Learning from mutations in a minibinder against an AsnC family transcriptional regulator

The target is an AsnC family transcriptional regulator from Gammaproteobacteria; the sequence shown may be one domain of it.

Target sequence: MINAQDEKLLSLLRTNARASISDLARALDLSRSTVQSRMQKLEESGVIKGYSVEYGDAYLSSMVSAHVSIKVKQKLTTKTNIELKHIDAITDLYAISGEFDLIAVVQAQNLEKLSHLLDDIGNLDGVERTNSSVILETKFKR

Starting binder sequence: GKKSKLKKKAKKIAKALVEFAKKNGIKVPEVDLPEFDLYNPEDKEALKKILLAVFDWARKNDYDKEAFKLLNEGLKLIKKAQ

Computed backbone of the complex, before any changes:
Amino acid sequence: MINAQDEKLLSLLRTNARASISDLARALDLSRSTVQSRMQKLEESGVIKGYSVEYGDAYLSSMVSAHVSIKVKQKLTTKTNIELKHIDAITDLYAISGEFDLIAVVQAQNLEKLSHLLDDIGNLDGVERTNSSVILETKFKR
Amino acid sequence: GKKSKLKKKAKKIAKALVEFAKKNGIKVPEVDLPEFDLYNPEDKEALKKILLAVFDWARKNDYDKEAFKLLNEGLKLIKKAQ
């Protein structure tokens, strides 16, 4: 269970995941060993899944994205979902209604790499057909 | 200014893309290249359509290196003009 001090620790890490143990201990009025122990418990329990990088706008603007609608062959849905999960460039995969069975959100460093990824998805054994929509411009994001 | 430089570069890239498309039989929308202006919404949308047509062609034509060079330049300009 999460107590008030653990929530404060999480809030400090949310603001700056690179905060030193010493800085965290000072902010929480705790010993360094206590902070380390609490962080370990939060990580082991899965409250902290991990740490990641938030990319700056300049780097993100160099990336290209596509939405890929995927029609899966009958009886190959589970196999295909597993194969798609192994493609790191797929950031999201959704089951959808309508003509297609899945929609994948794909991100790549450039259009050439994106084109290879789109074709790799289309060439999966369980994929009957795809329809790809390359995102040329983001109009807004909420 | 920076906006004027972007317009000049976009016009050059749009011309190169249209020439590339004609050379390779790629059907693209008509564009008034002498008057092309990246900040004109109609011209910007035409450039996006040209990029898509060349992209689809390049995928089917062995990931043509010249095509992707032009595509990356064009996409970069669209993003900078936002």

Every effect described here is read from a structure prediction model's own judgment of the interface, so structures and outcomes alike are computed, not measured.

The first step takes the starting design as the running best and makes two mutations in the binder's helix 3, F68L and K79Q. F68 lies against the target's L111, E112 and S115. The side chain of K79 hydrogen-bonds to the backbone of the target's S61 and M63. Can a smaller greasy residue and an uncharged amide take over?

Prediction: the pair is predicted to destabilize the complex, and the running best stays. The model does not place either new side chain with confidence, so no contact explains the drop. One inference is that leucine, smaller than phenylalanine and not aromatic, fills less of the space near L111. The two mutations share the result.

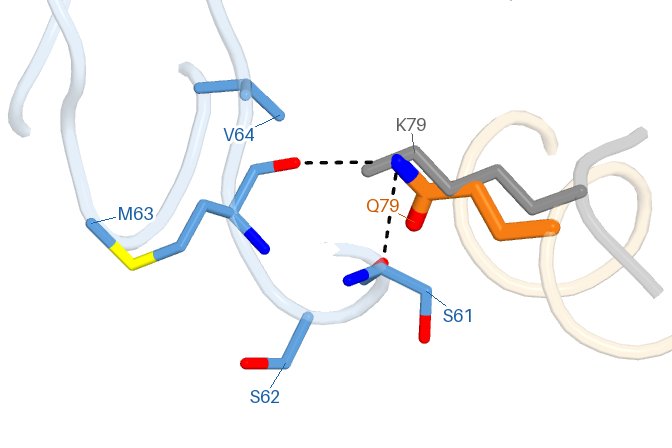
K79Q in close-up, with the old side chain in gray, the new one in orange and the target's S61, S62, M63 and V64 in blue. Only one of the repeated predictions is pictured each time, with dashes for its possible hydrogen bonds; the discussion ignores those that don't recur across predictions.

The next step tries L52I alone, in the binder's helix 2. L52 has no steady contact with the target. Does moving a branch of the side chain change anything?

Prediction: essentially neutral, so the running best is kept. I52 now rests against the target's L136, a greasy match. The likely reason for so little effect is that the two side chains are equal in size and equally greasy.

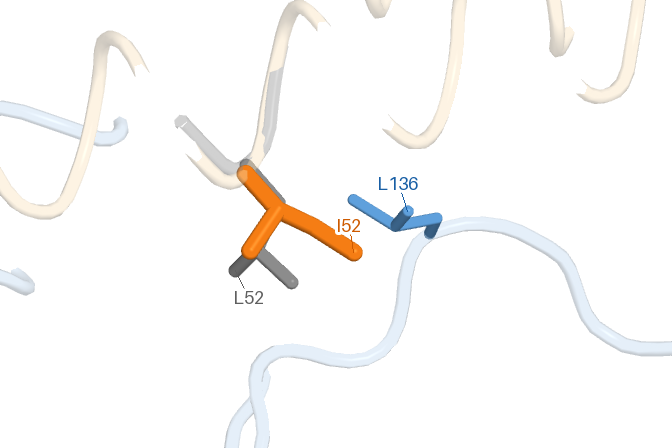
L52I in close-up, with the target's L136.

What if R59K and F68I are made together? R59, in helix 2, forms a salt bridge with the target's D119 and lies along S115 and L118. F68 still covers L111, E112 and S115.

Prediction: this combination is computed to be unfavorable, and it is dropped. Neither new side chain has a trustworthy position. Lysine keeps the positive charge, so the loss of the aromatic ring at 68 may matter more, but the pair cannot settle that.

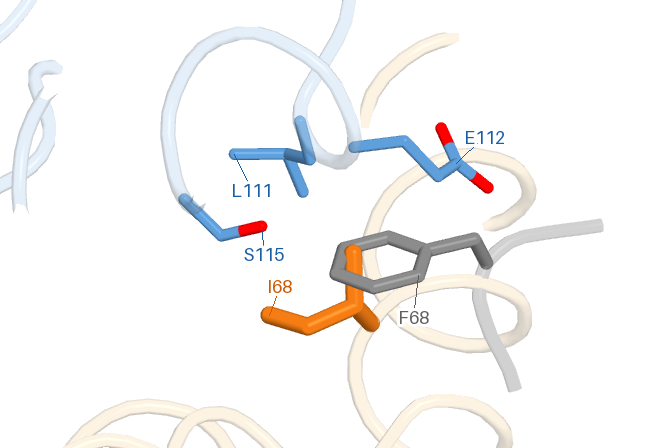
F68I in close-up, with the target's L111, E112 and S115.

Now two aromatic residues change at once: F55Y and F68R. F55, in helix 2, sits among the target's L111, S115, L118 and V134, while F68 is its neighbor over L111 and S115. Will a hydroxyl and a positive charge be tolerated here?

Prediction: the complex is predicted to be strongly destabilized, and the running best stands. The model gives no reliable placement for Y55 or R68. A plausible reason is that both mutations bring polarity to a largely greasy patch, although arginine could in principle have paired with E112.

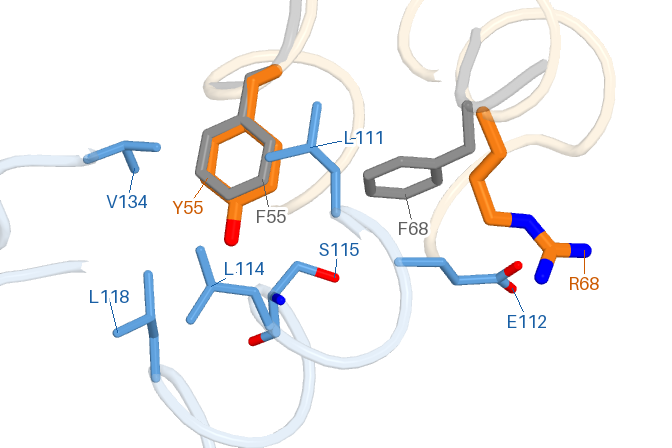
F55Y and F68R in close-up, laid onto the earlier design's pose, with the target's L111, E112, L114, S115, L118 and V134.

L52I returns, this time with N72D in helix 3. The side chain of N72 hydrogen-bonds to the backbone of the target's L111. Does swapping its amide for an acid help or hurt?

Prediction: the pair is predicted to stabilize the complex, and both mutations are carried forward. D72 keeps the hydrogen bond to the L111 backbone, I52 touches L136, and the binder's K65 gains contact with E112. Since L52I alone changes almost nothing, N72D probably contributes much of the gain, though it is not tested by itself. The contacts do not show why the acid is preferred.

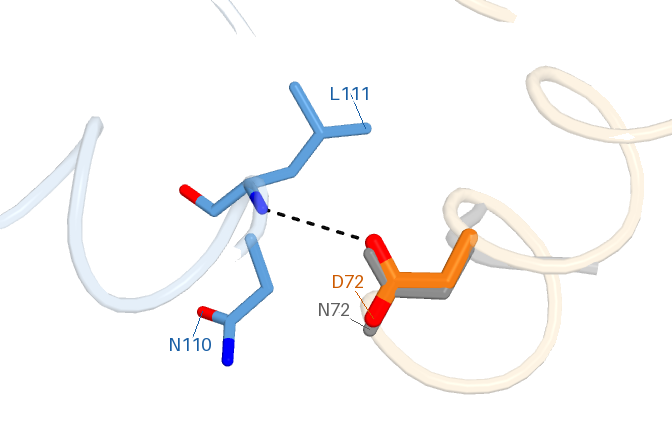
N72D in close-up, with the target's N110 and L111.

Two lysines in helix 2 come next: K44R and K48R. Both form salt bridges with the target's E137. K48 also lies against L136 and has the like-charged K139 nearby. Is one positive charge as good as another?

Prediction: the double mutation is computed to be highly unfavorable, and the lysines stay. The new arginines have no dependable position. As the charge is unchanged, the larger size of arginine is a reasonable suspect, but the effect cannot be divided between the two positions.

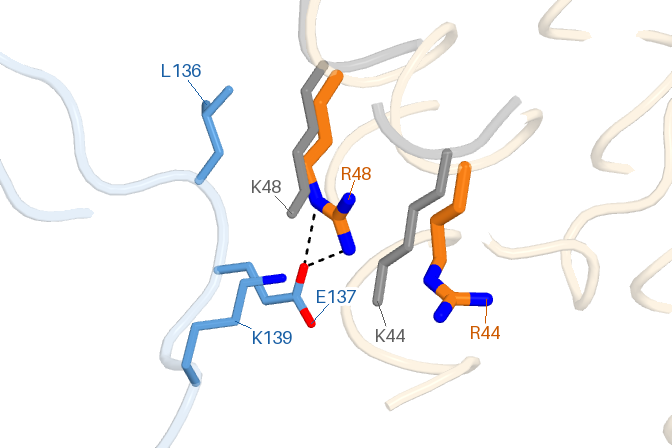
K48R and K44R in close-up, with the target's L136, E137 and K139.

Y63N is tried alone, in the loop between helices 2 and 3. Y63 lies against the target's S115, H116 and D119 and hydrogen-bonds to D119. Can a small amide replace a large aromatic ring?

Prediction: Y63N is predicted to stabilize the complex and joins the running best. N63 hydrogen-bonds to S115, H116 and D119, and R59 gains hydrogen bonds to S115, while K65 loses its contact with E112. The likely reason is that a compact polar side chain suits this polar corner of the target.

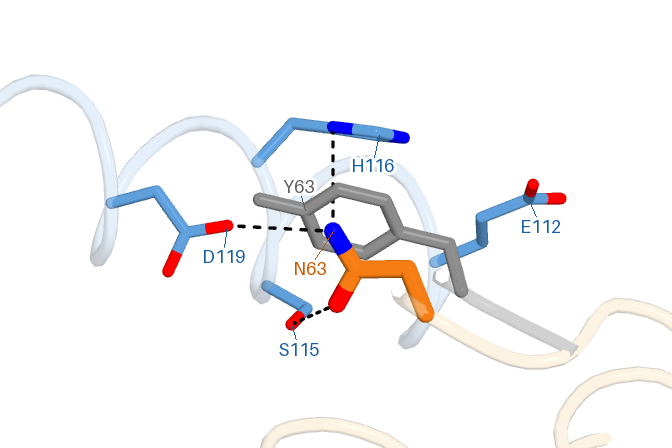
Y63N in close-up, with the target's E112, S115, H116 and D119.

Consider K44N with F68Y. K44 holds its salt bridge with E137; F68 covers L111, E112 and S115. Does a tyrosine hydroxyl earn its place at 68 while the charge at 44 disappears?

Prediction: the change is computed to be unfavorable and is not kept. Y68 keeps all the contacts of F68 and adds a hydrogen bond to S115, but N44 finds no steady partner, and N63 loses its hydrogen bonds to H116 and D119. Losing the charge opposite E137 is a likely part of the cost.

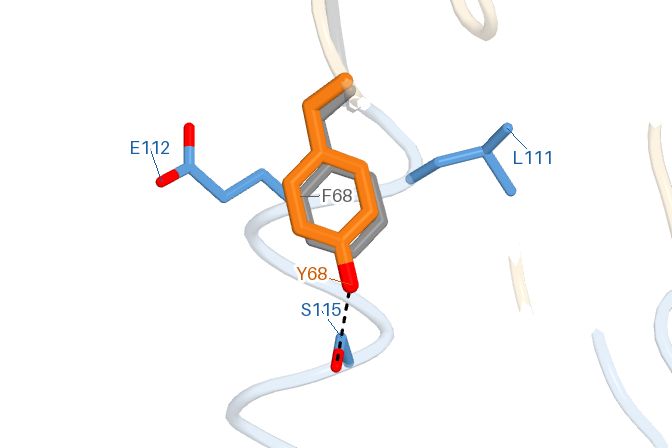
F68Y in close-up, with the target's L111, E112 and S115.

F68L now appears by itself. The phenylalanine still touches L111, E112 and S115. How much does the ring matter in this version of the binder?

Prediction: a great deal, since F68L alone is predicted to destabilize the complex strongly; F68 stays. L68 reaches L111 and E112 but not S115, and the binder's F55 loses its contact with L111. The smaller side chain probably leaves the greasy contact around L111 less well filled.

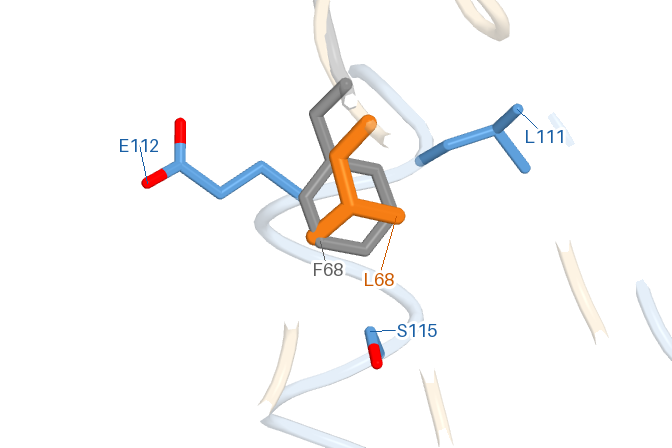
F68L in close-up, with the target's L111, E112 and S115.

Two aromatic residues enter together: K44Y and D72F. K44 pairs with E137, and D72 hydrogen-bonds to the L111 backbone. Could rings make up for those polar contacts?

Prediction: they are computed to be strongly unfavorable, and the running best is unchanged. Y44 still touches E137 and hydrogen-bonds to it, but F72 makes no steady contact. Phenylalanine cannot form the side-chain hydrogen bond that D72 provides, which may be much of the problem, though K44Y is also involved.

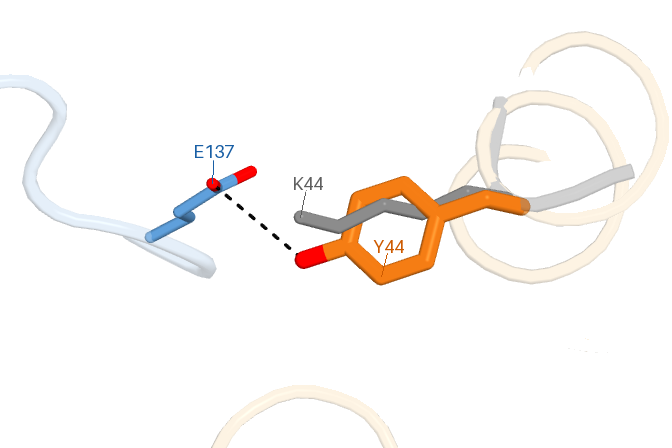
K44Y in close-up, with the target's E137.

Can the interface become greasier through K48I and L75F? K48 has its salt bridge with E137 and contact with L136. L75, in helix 3, sits against V64, L111 and L136.

Prediction: the pair is predicted to destabilize the complex, so neither mutation is retained. F75 touches the same three residues as L75, and I48 keeps only E137. The binder's E45 gains a salt bridge with K139, which does not rescue the design. Isoleucine cannot pair with the charge on E137, a plausible source of the loss.

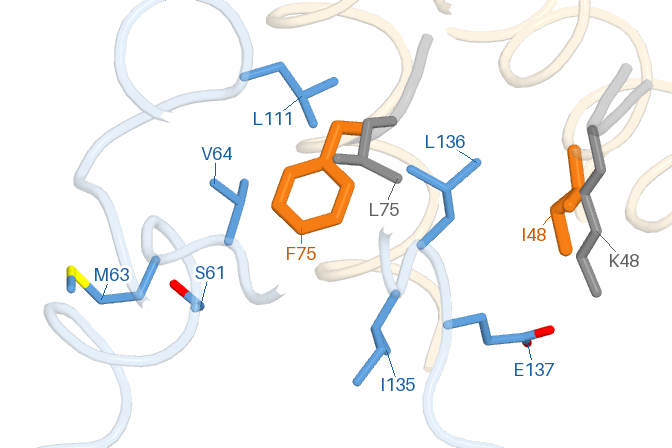
L75F and K48I in close-up, with the target's S61, M63, V64, L111, I135, L136 and E137.

The next step puts polar side chains at both central aromatic positions: F55Q and F68H. F55 touches L111, L118 and V134; F68 touches L111, E112 and S115. Does this patch accept polarity?

Prediction: the double mutation is predicted to be severely destabilizing, and both phenylalanines remain. Neither replacement is confidently placed. The likeliest reason is that Q55 and H68 are poorer matches for greasy neighbors such as L111 and V134.

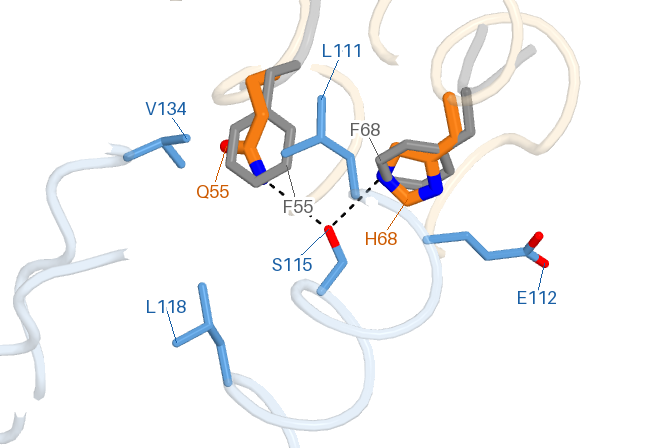
F68H and F55Q in close-up, with the target's L111, E112, S115, L118 and V134.

What about F68K with L75M? Lysine could in principle meet E112, while methionine keeps position 75 greasy against V64, L111 and L136.

Prediction: this pair is computed to be very unfavorable and is set aside. The model is unsure where either side chain goes. Methionine is a mild change from leucine, so the charge brought in at 68 is the likelier cause, but the two are not separated.

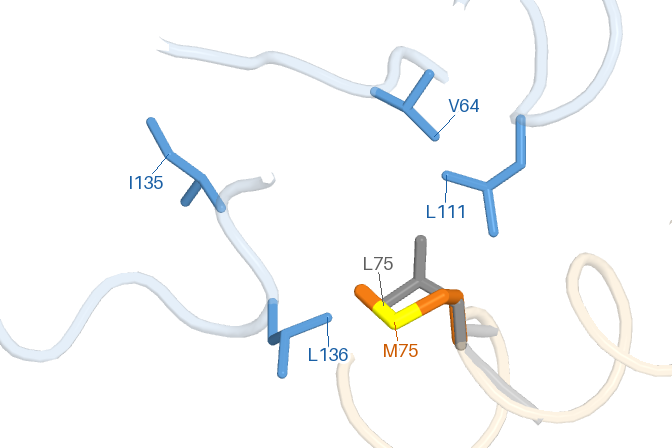
L75M in close-up, laid onto the earlier design's pose, with the target's V64, L111, I135 and L136.

L71A is tested alone. L71, in helix 3, only grazes the target's L111. Is there anything to gain by trimming it?

Prediction: yes, L71A is predicted to stabilize the complex and is carried forward. A71 also just grazes L111, but D72 now lies against N110 and L111, and I52 reaches V134. In exchange, F68 loses contact with L111, N63 its hydrogen bond to H116, and K79 its bond to the S61 backbone. The smaller side chain may let its neighbors settle closer.

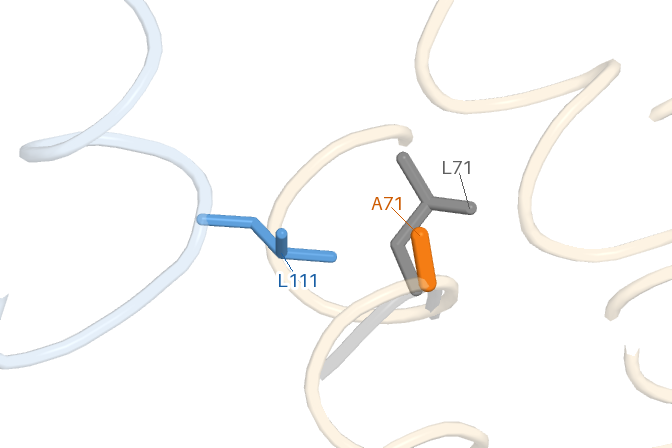
L71A in close-up, with the target's L111.

Do the gains in helix 3 survive being undone? A71L and D72N restore both original residues. D72 currently touches N110 and L111 and hydrogen-bonds to the L111 backbone.

Prediction: restoring them is computed to be unfavorable, so A71 and D72 stay. N72 keeps the hydrogen bond but loses the broader contact, and I52 no longer reaches V134, even though F68 regains L111. This agrees with a small residue at 71 and an acid at 72, without dividing the effect.

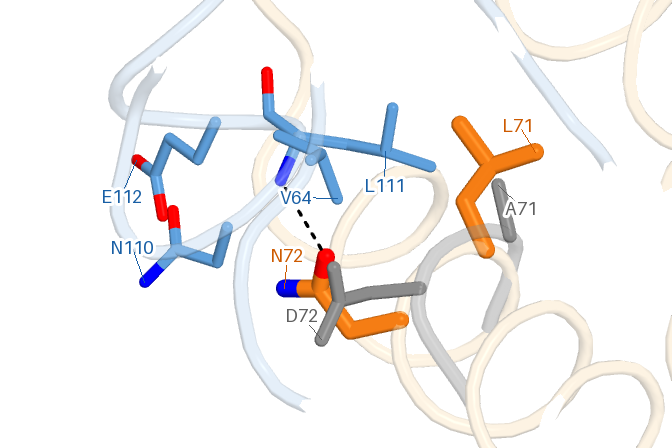
D72N and A71L in close-up, with the target's V64, N110, L111 and E112.

G1S and L75Q come as a pair. G1, at the binder's loose start, touches nothing on the target; L75 covers V64, L111 and L136. Can an amide do leucine's job?

Prediction: the pair is predicted to destabilize the complex and is rejected. S1 still touches nothing. Q75 hydrogen-bonds to the L136 backbone but loses V64 and L111. L75Q is therefore the likelier cause, as a polar side chain suits greasy surroundings poorly.

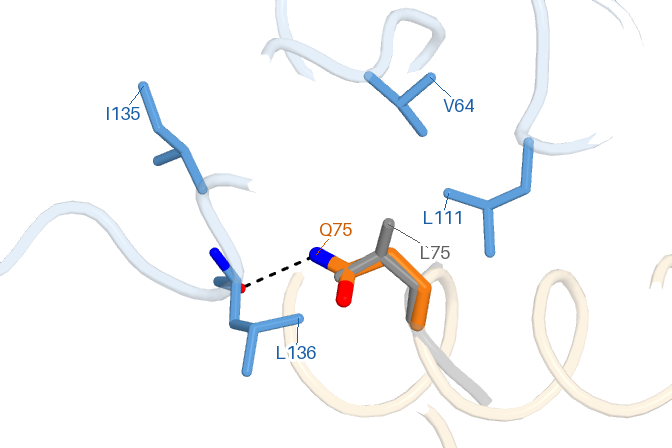
L75Q in close-up, with the target's V64, L111, I135 and L136.

F68L and K79Q return together, now with I52, N63, A71 and D72 in place. F68 touches E112 and S115 but not L111, and K79 hydrogen-bonds to the M63 backbone. Does the new setting change the answer?

Prediction: it does; the pair is now computed to be favorable and becomes the running best. L68 and Q79 keep the contacts of the residues they replace, and K76 gains hydrogen bonds to the backbone of S62 and Q109. With F68 already off L111, leucine may have less to lose. How the gain is shared is unknown.

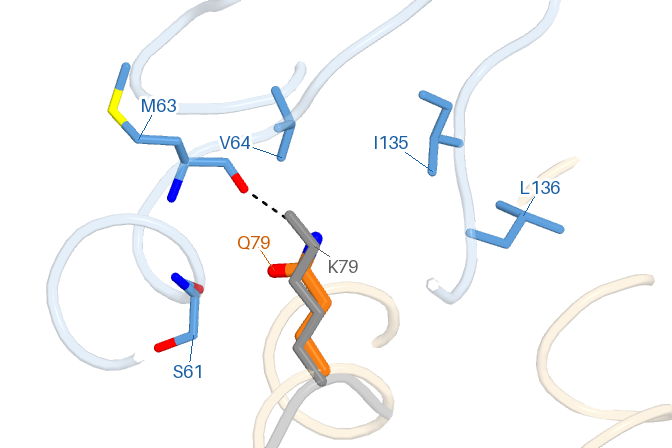
K79Q in close-up, with the target's S61, M63, V64, I135 and L136.

This last design is the overall best, and it is predicted to be far better than the start. It carries L52I, Y63N, F68L, L71A, N72D and K79Q.

Final binder sequence: GKKSKLKKKAKKIAKALVEFAKKNGIKVPEVDLPEFDLYNPEDKEALKKILIAVFDWARKNDNDKEALKLADEGLKLIQKAQ

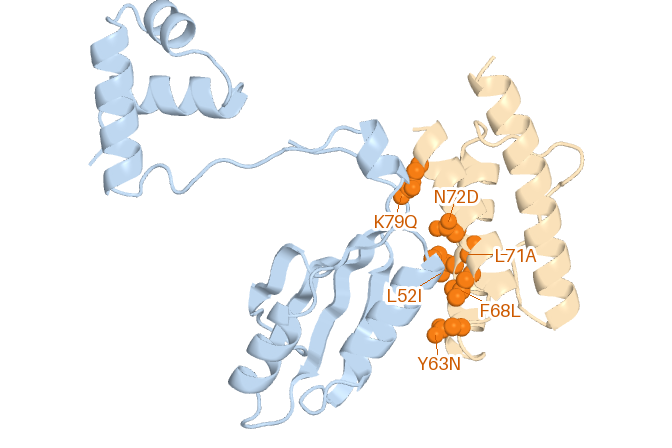
The whole final complex, with the target in pale blue, the binder in pale orange and the side chains that differ from the start as orange spheres.

What does this target want from a binder? The predictions favor a greasy center with polar contacts around it. At 55, phenylalanine suits L111, S115 and V134; both polar replacements fare badly, though always alongside a change at 68. At 75, leucine suits V64, L111 and L136, and nothing tried improves on it. Position 68 depends on its surroundings: leucine is costly alone while L71 is present, yet acceptable with A71 and Q79. Charged or polar choices there all accompany losses, each time with a second mutation.

Around that center, the predictions favor lysine at 44 and 48, facing E137, and arginine at 59, facing D119 and S115, though their replacements are tested only in pairs. Asparagine at 63 suits S115, H116 and D119, and this is tested alone. Aspartate at 72 holds the L111 backbone, and a small alanine at 71 helps beside it. Glutamine at 79 can hold the M63 backbone without a charge, at least alongside L68.

What to avoid, on these predictions, is polarity in the greasy center, loss of positive charge opposite E137, and bulk at 71. It also pays to retest a rejected mutation once its neighbors have changed.